Antibody substitutions against an acyl carrier protein

How can an antibody cover a surface where acidic and basic side chains lie among aromatic and aliphatic ones? Burying nonpolar groups is generally favorable, but every charge taken out of water needs a new partner. This is the problem posed by a largely helical site on an acyl carrier protein from Actinomycetes. All structures and outcomes here are computed predictions, and none is an experimental measurement.

Target sequence: MPTERVLVDEEILSRLLDIAYDVLGIECDPQGNFFEYGDSLAATQMCSLATNRHGWNITARDVFAWESFTLLAGAIERDEAEREALERKRET

Starting antibody Fv: VH: QVQLVQSGAEVKKPGASVKVSCKASGYTFTDSIANWMRQAPGQGLEWMGWINPGTRVKTYADKFQGRVTFTLDTSISTAYMELSRLRSDDTAVYYCAREPLVTTPGGLNYWGQGTLVTVSS VL: DVVMTQSPLSLPVTLGQPASISCRSSQSLDDLNGNTFLHWYLQKPGQSPQLLIYLVSNRASGVPDRFSGSGSGTDFTLKISRVEAEDVGVYYCMQSNGFPDTFGQGTKLEIK

Backbone model:
Amino acid sequence: MPTERVLVDEEILSRLLDIAYDVLGIECDPQGNFFEYGDSLAATQMCSLATNRHGWNITARDVFAWESFTLLAGAIERDEAEREALERKRET
Amino acid sequence: QVQLVQSGAEVKKPGASVKVSCKASGYTFTDSIANWMRQAPGQGLEWMGWINPGTRVKTYADKFQGRVTFTLDTSISTAYMELSRLRSDDTAVYYCAREPLVTTPGGLNYWGQGTLVTVSS
Amino acid sequence: DVVMTQSPLSLPVTLGQPASISCRSSQSLDDLNGNTFLHWYLQKPGQSPQLLIYLVSNRASGVPDRFSGSGSGTDFTLKISRVEAEDVGVYYCMQSNGFPDTFGQGTKLEIK
Repeated sequence: MPTERVLVDEEILSRLLDIAYDVLGIECDPQGNFFEYGDSLAATQMCSLATNRHGWNITARDVFAWESFTLLAGAIERDEAEREALERKRET
Repeated sequence: QVQLVQSGAEVKKPGASVKVSCKASGYTFTDSIANWMRQAPGQGLEWMGWINPGTRVKTYADKFQGRVTFTLDTSISTAYMELSRLRSDDTAVYYCAREPLVTTPGGLNYWGQGTLVTVSS
Repeated sequence: DVVMTQSPLSLPVTLGQPASISCRSSQSLDDLNGNTFLHWYLQKPGQSPQLLIYLVSNRASGVPDRFSGSGSGTDFTLKISRVEAEDVGVYYCMQSNGFPDTFGQGTKLEIK
């Protein structure tokens, strides 16, 4: 049962949506495009909080490129898993 | 092991088109953005744009808008760059490169070997 | 477009000595949150470029610690504490803060 991966996906998504709420003052649709709600300045502010709170060095360009909160969260999850796997190989 | 393998060198006449392929391996193709650059002989690097294989979102540098097209075949983890209406000053080595989301944000951590495109009459 | 200006364009260095390369942007590369998308690449003779430094100061995997990056705003520096023969090539800074992404014109490092 892939419960741990589901929780990581849901946790990352939940944290992105919390950040969006802090920046925009509204609850965004997880399947929605950020730029339906905010502009590039707001996206930059969201990315700043993502970096400061969670160490996600994402940019407004990434928000544009990944379109929705759900897709962006999934991309963060998989890229972090790849980074962790590469670091384990280097240590062994 | 992350690897980007590009198609071989091409010789074209002015007015023709060229399509360069970039086959990715060693990572999940849909989880990273593919960037395209070129380098004229003896010159520096020039960014052409990117495509996200996971979403199919793409962006072209203004200089190439209308002449360049980025496409994908995700079944074989391959990105393509097509440049049309070639001129002699399009002679360059063309590179694809991987931009990961969080490993090296904004940095192009793996590059293809380059594809020389020569445009001459 | 954000213009990236490197200096020097040619850098002859004695083996074992330090080297320093400057990169200046025509606009600030800082954003509101302090992230700065300024990267450095090395293109060794006959090879593709390789990532050395991302986000001003972070070394890419496998890059020796003799390479370091620093700077903010519009002024950035790449330093090599002791130049080795394998460091020969052309160094490029690149910004990905603004559209389009742009590179500096390159700095050719040679052993004299």

HC and LC mark the antibody's heavy and light chains, each numbered sequentially. Residues without a chain label belong to the target. Each mutant is made from the working design, the best so far, and compared with it.

1. How does HC W50Y change affinity for the target? It probably lowers it. HC Trp50, in CDR-H2, rests against target Arg61, Phe64 and Ala65. Tyrosine's smaller ring may cover that patch less well, but the mutant cannot be placed reliably on the target, so its contacts are unknown. Tryptophan stays.

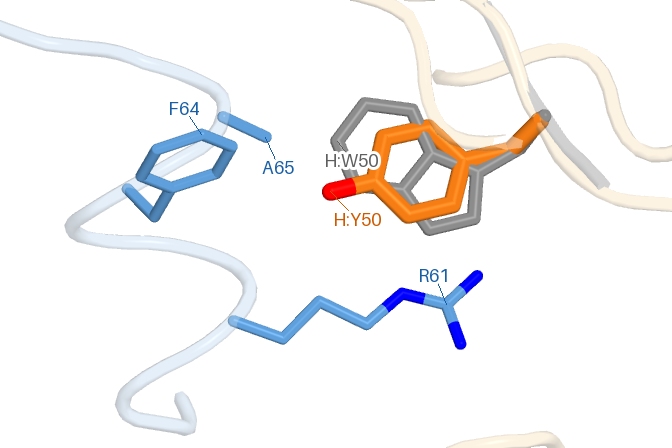
HC W50Y, with the old side chain gray, the new one orange, and target Arg61, Phe64 and Ala65 blue. Each close-up shows one of several predicted models, with close polar atoms joined by dashes; the discussion ignores those that don't recur across predictions.

2. Is predicted binding increased, decreased or unchanged by combining HC D31G, HC R98F, HC L101I and LC L32V? It is greatly decreased, and the set is dropped. In the working design, HC Asp31 pairs with Arg78, and HC Arg98 with Asp79 and Glu82. HC Leu101 meets a patch including Ile58, Leu72 and Ile76, while LC Leu32 touches Leu41. The mutant removes two charges and reshapes two nonpolar side chains, but it yields no trustworthy complex, and no single substitution can be blamed.

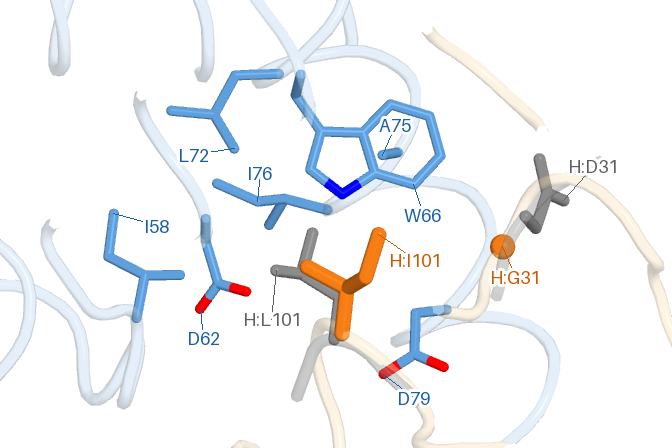
HC L101I and HC D31G overlaid on the earlier pose, near target Ile58, Trp66, Leu72 and Ile76.

3. Is the interaction likely to be reinforced by LC F37S? Yes, it is predicted to strengthen, and serine joins the working design. LC Phe37, in CDR-L1, lies against Thr59, which serine only grazes. A hydrogen bond from LC Ser61 to Arg90 also disappears. These losses do not explain the gain.

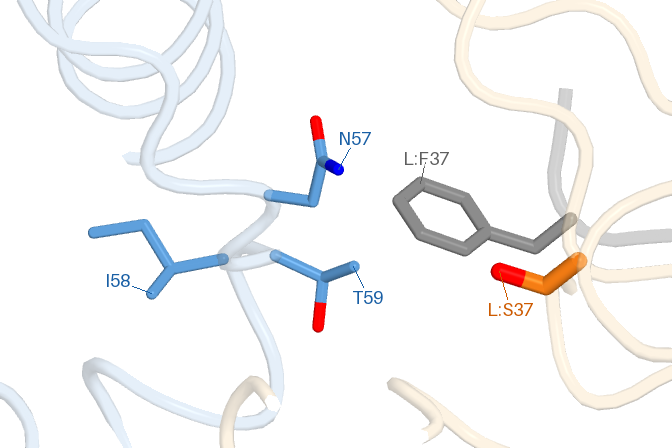
LC F37S beside target Asn57, Ile58 and Thr59.

4. How does LC D101Y change affinity? It probably lowers it, so aspartate stays. LC Asp101, in CDR-L3, forms a salt bridge with Arg61, whereas tyrosine finds no lasting partner. LC Phe99 now touches Arg61, but this packing seems a poor replacement for an opposite charge.

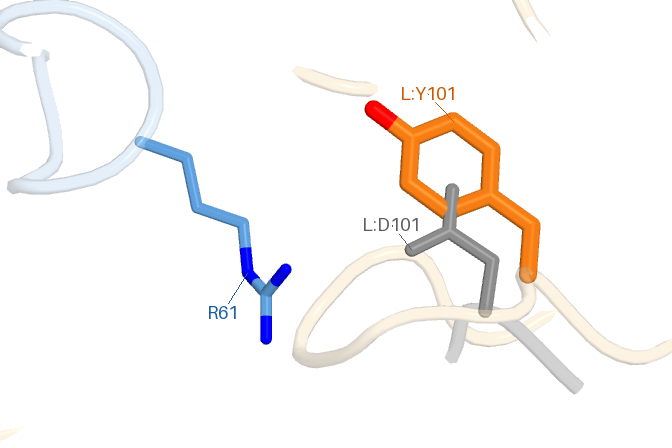
LC D101Y beside target Arg61.

5. Does HC G106R leave predicted binding increased, decreased or unchanged? It is greatly increased, and the substitution is kept. Glycine at this CDR-H3 position has no persistent contact. Arginine forms a salt bridge with Asp62 and a hydrogen bond to the Asn57 backbone. HC Glu99 also packs against Arg61 and no longer sits close to the like charge of Asp62. Giving Asp62 a positive partner plausibly outweighs the losses, which include the bridge from HC Arg98 to Glu82.

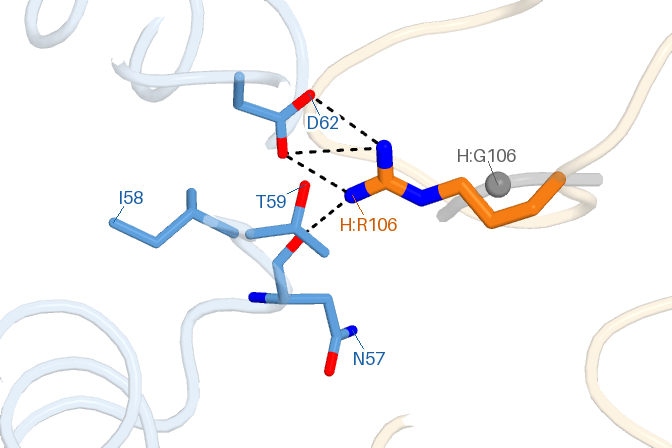
HC G106R with target Asn57, Ile58, Thr59 and Asp62.

6. Is HC L101M likely to reinforce the interaction? No, it likely undermines it, and leucine stays. HC Leu101, in CDR-H3, now lies against Asp62, Ala65 and Trp66. Methionine meets Ala75 instead, and neighboring HC Val102 loses its backbone hydrogen bond to Asp62. The longer, flexible side chain may seat the loop less well, despite contacts gained elsewhere.

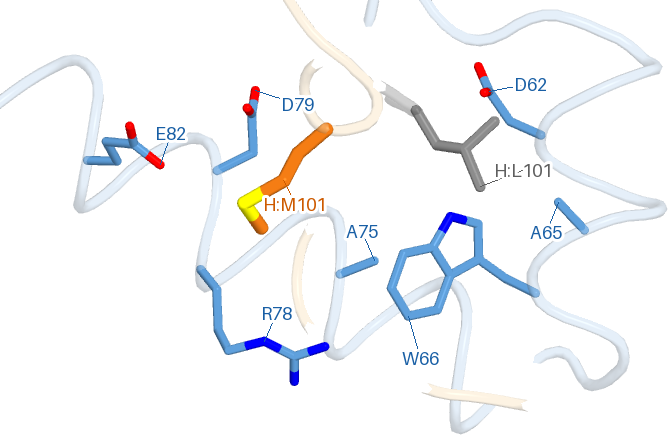
HC L101M with target Asp62, Ala65, Trp66 and Ala75.

7. What does HC V102Q do to affinity? It probably lowers it sharply, so valine stays. HC Val102 nestles among Ile58, Ala75 and Ile76 while its backbone bonds to Asp62. Glutamine lies against Trp56, Asn57, Ile58 and Asp79, and the backbone bond moves to Asp79. HC Leu101 also leaves Ala65 and Trp66. A long polar side chain seems to displace the loop from a site suited to a compact nonpolar one.

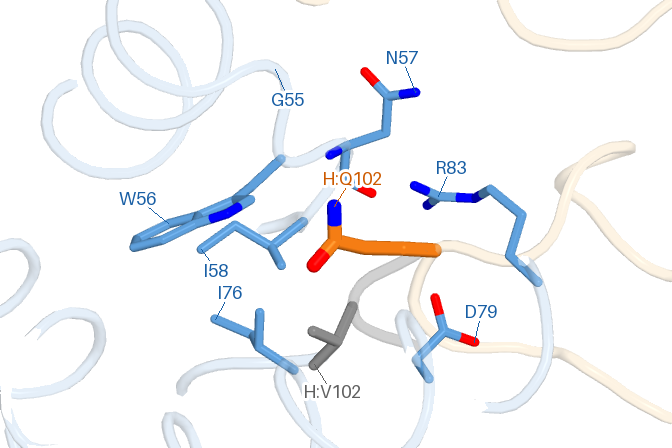
HC V102Q near target Trp56, Asn57, Ile58 and Asp79, with the old binder overlaid on the new pose.

8. Is binding expected to be increased, decreased or unchanged by LC N35W? It is predicted to be essentially unchanged, and the substitution is not kept. LC Asn35, in CDR-L1, has no stable contact in the working design. Tryptophan reaches Asn57, but laying a large ring against this polar loop residue apparently adds little.

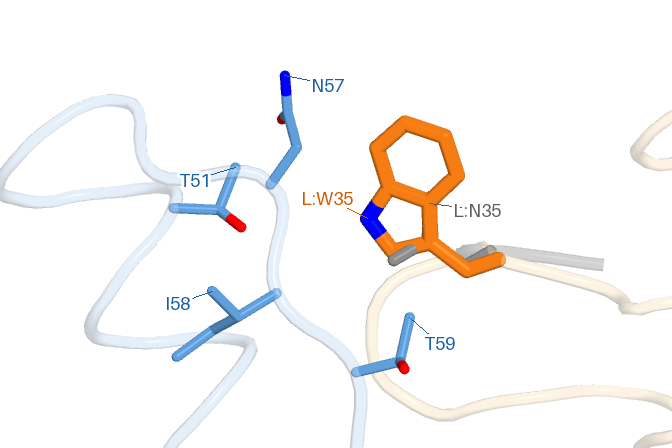
LC N35W with target Thr51, Asn57, Ile58 and Thr59.

9. Is the interaction likely to be reinforced by HC I33V? No, it is likely left as is, and isoleucine stays. HC Ile33, in CDR-H1, only brushes Arg61 and Ala65, so the shorter valine gives up little by losing touch. New contacts from LC Ser96 to Arg61 and from LC Phe99 to Phe64 bring no clear net benefit.

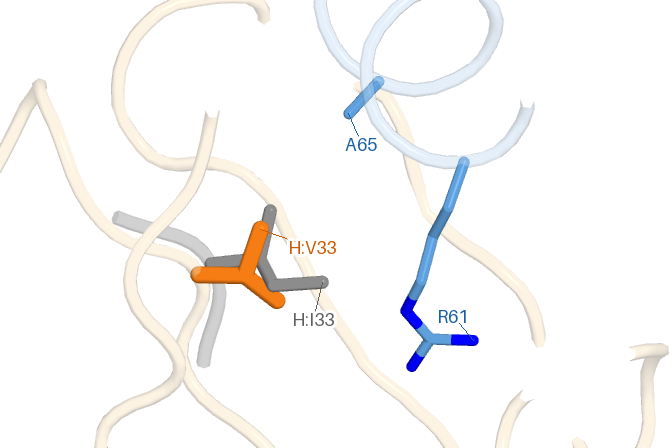
HC I33V beside target Arg61 and Ala65.

10. How does HC D31R change affinity? It probably lowers it, so aspartate stays. HC Asp31, in CDR-H1, forms a salt bridge with Arg78. Arginine still touches that residue but brings two positive charges together. Exchanging attraction for repulsion is the likely cost.

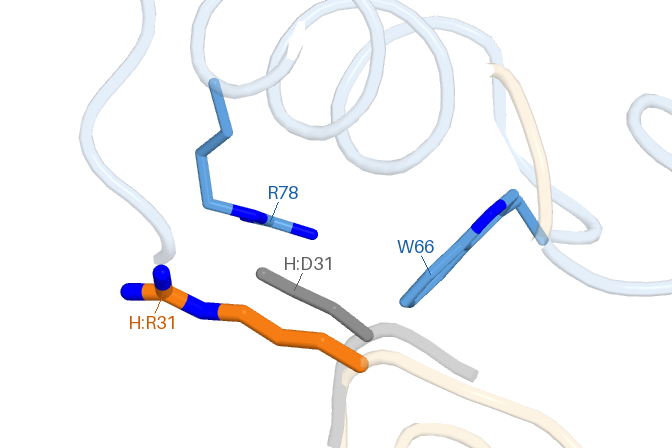
HC D31R beside target Trp66 and Arg78.

11. Is predicted binding increased, decreased or unchanged by HC V102D? It is greatly decreased, and valine again stays. No reliable arrangement emerges for this mutant, so only the old contacts offer a clue. Taking valine's place would press a carboxylate against nonpolar Ile58, Ala75 and Ile76 and close to acidic Asp62, both presumably unfavorable.

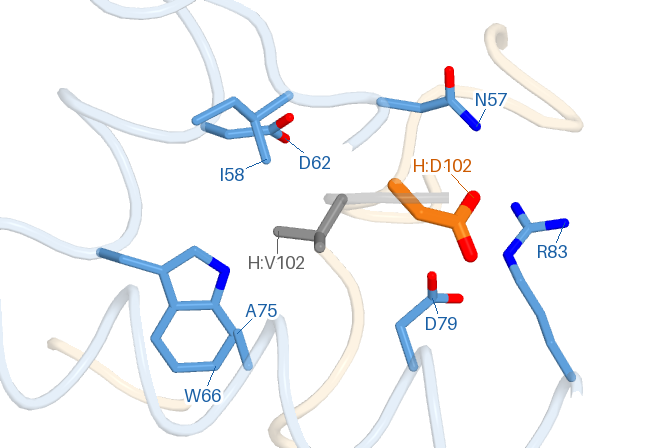
HC V102D overlaid on the earlier pose, near target Ile58, Asp62, Ala75 and Asp79.

12. Is HC R106Y likely to reinforce the interaction? No, it likely undermines it severely, and arginine stays. Tyrosine loses the links to Asp62 and the Asn57 backbone and merely skims Arg83. The backbone bond from HC Val102 to Asp62 goes too. Since both glycine and tyrosine fare much worse, arginine's charge and hydrogen bonding appear to matter more than its bulk.

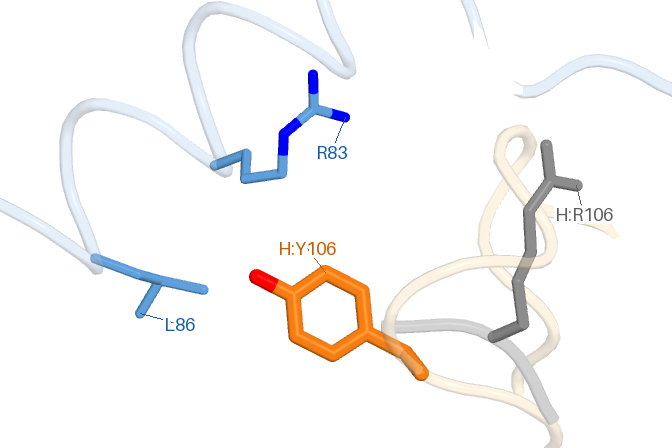
HC R106Y near target Arg83 and Leu86, with the old binder overlaid on the new pose.

13. How does HC N52F change affinity? It probably raises it, and phenylalanine enters the working design. HC Asn52, in CDR-H2, hydrogen-bonds to the Ala65 backbone. Phenylalanine trades that bond for packing against Ala65 and Trp66. A ring seems to suit this nonpolar surface, even though HC Trp50 and HC Leu101 lose touch with Ala65.

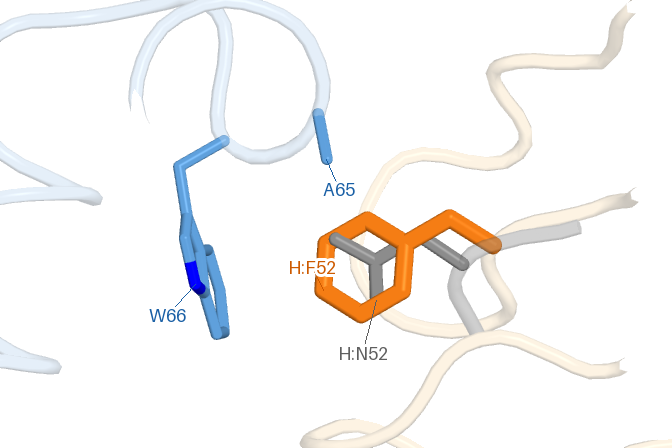
HC N52F beside target Ala65 and Trp66.

14. Does LC S37F leave predicted binding increased, decreased or unchanged? It is about unchanged, so serine stays. Phenylalanine restores the Thr59 contact that serine lacks, while HC Ile33 replaces HC Trp50 against Arg61. Serine's advantage in mutant 3 is not seen here, suggesting that it depends on the surrounding sequence.

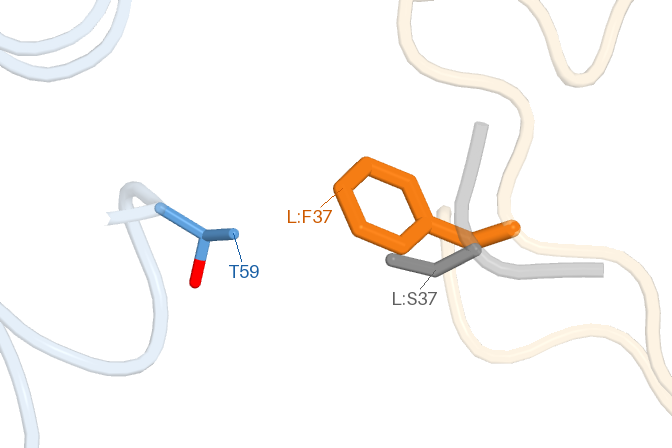
LC S37F beside target Thr59.

15. Is the interaction likely to be reinforced by HC L101Q? No, it is likely much weakened, and leucine stays. Both side chains lie against Asp62, so the contacts do not explain the drop. Partly burying a polar amide may be costly, and the methionine result suggests that leucine's shape also counts.

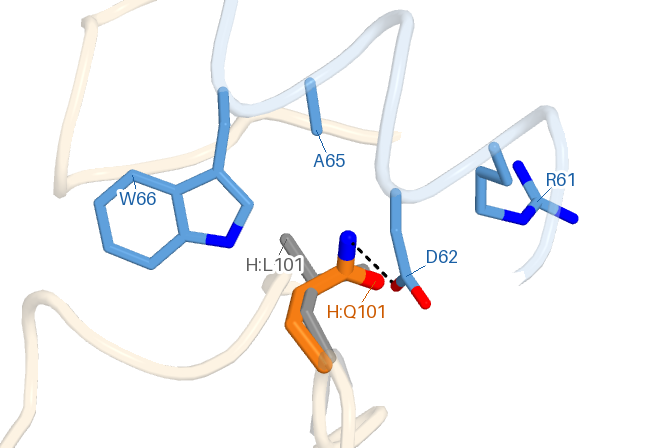
HC L101Q with target Arg61, Asp62, Ala65 and Trp66.

16. How do HC I33L, HC F52H, HC P105E and LC S37F together change affinity? They probably raise it, and all are kept. Like their predecessors, HC Leu33 brushes Arg61 and Ala65, HC His52 covers Ala65 and Trp66, and HC Glu105 has no regular partner. LC Phe37 regains Thr59. Nearby, HC Thr103 exchanges its hydrogen bond to Asp79 for one between its backbone and that of Asn57, and HC Trp50 regains Ala65 while losing Arg61. CDR-H3 may be better seated, but no single substitution can take the credit.

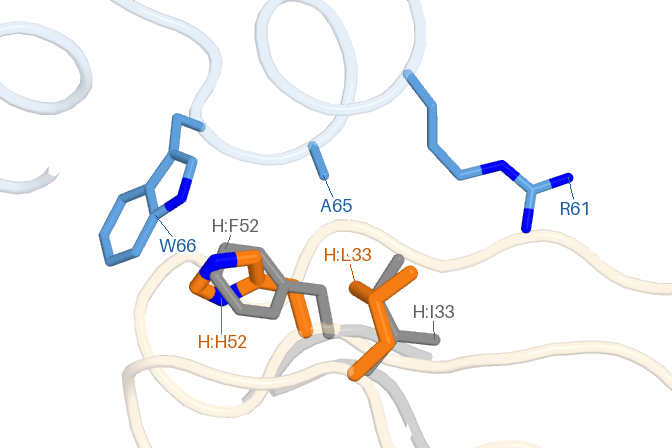
HC F52H and HC I33L with target Arg61, Ala65 and Trp66.

Mutant 16 is the best design overall, with a confidently modelled interface and predicted binding far better than at the start. It carries HC I33L, HC N52H, HC P105E and HC G106R, while the LC is back to its starting sequence.

Final antibody Fv: VH: QVQLVQSGAEVKKPGASVKVSCKASGYTFTDSLANWMRQAPGQGLEWMGWIHPGTRVKTYADKFQGRVTFTLDTSISTAYMELSRLRSDDTAVYYCAREPLVTTERGLNYWGQGTLVTVSS VL: DVVMTQSPLSLPVTLGQPASISCRSSQSLDDLNGNTFLHWYLQKPGQSPQLLIYLVSNRASGVPDRFSGSGSGTDFTLKISRVEAEDVGVYYCMQSNGFPDTFGQGTKLEIK

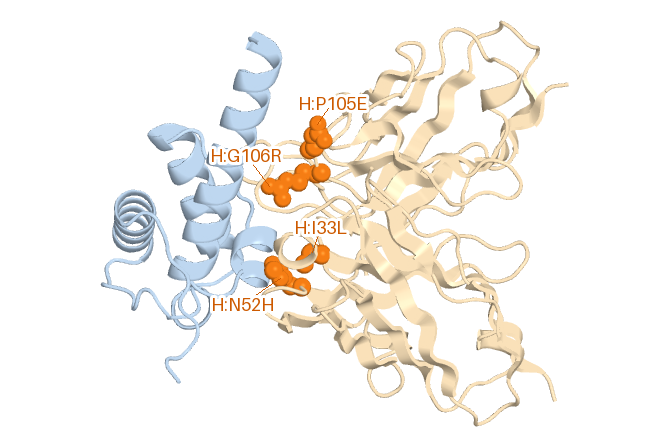
The whole final complex, with the target pale blue, the binder pale orange and side chains that differ from the start as orange spheres.

What does this target want from a binder? The predictions favor matched charges: HC Arg106 reaching Asp62 and the Asn57 backbone, HC Asp31 facing Arg78, and LC Asp101 joining HC Glu99 at Arg61. They also favor branched nonpolar side chains in CDR-H3, with HC Leu101 beside a compact HC Val102 that fits against Ile58, Ala75 and Ile76. Over Phe64, Ala65 and Trp66 they prefer rings, namely HC Trp50 and phenylalanine or histidine at HC position 52, the latter tested only in combination.

HC position 33 and LC positions 35 and 37 appear more tolerant or dependent on context. The predictions argue against shrinking HC Trp50 to tyrosine, putting methionine or glutamine at HC position 101, making HC position 102 polar or charged, and removing or reversing the charges that face Arg61, Asp62 and Arg78.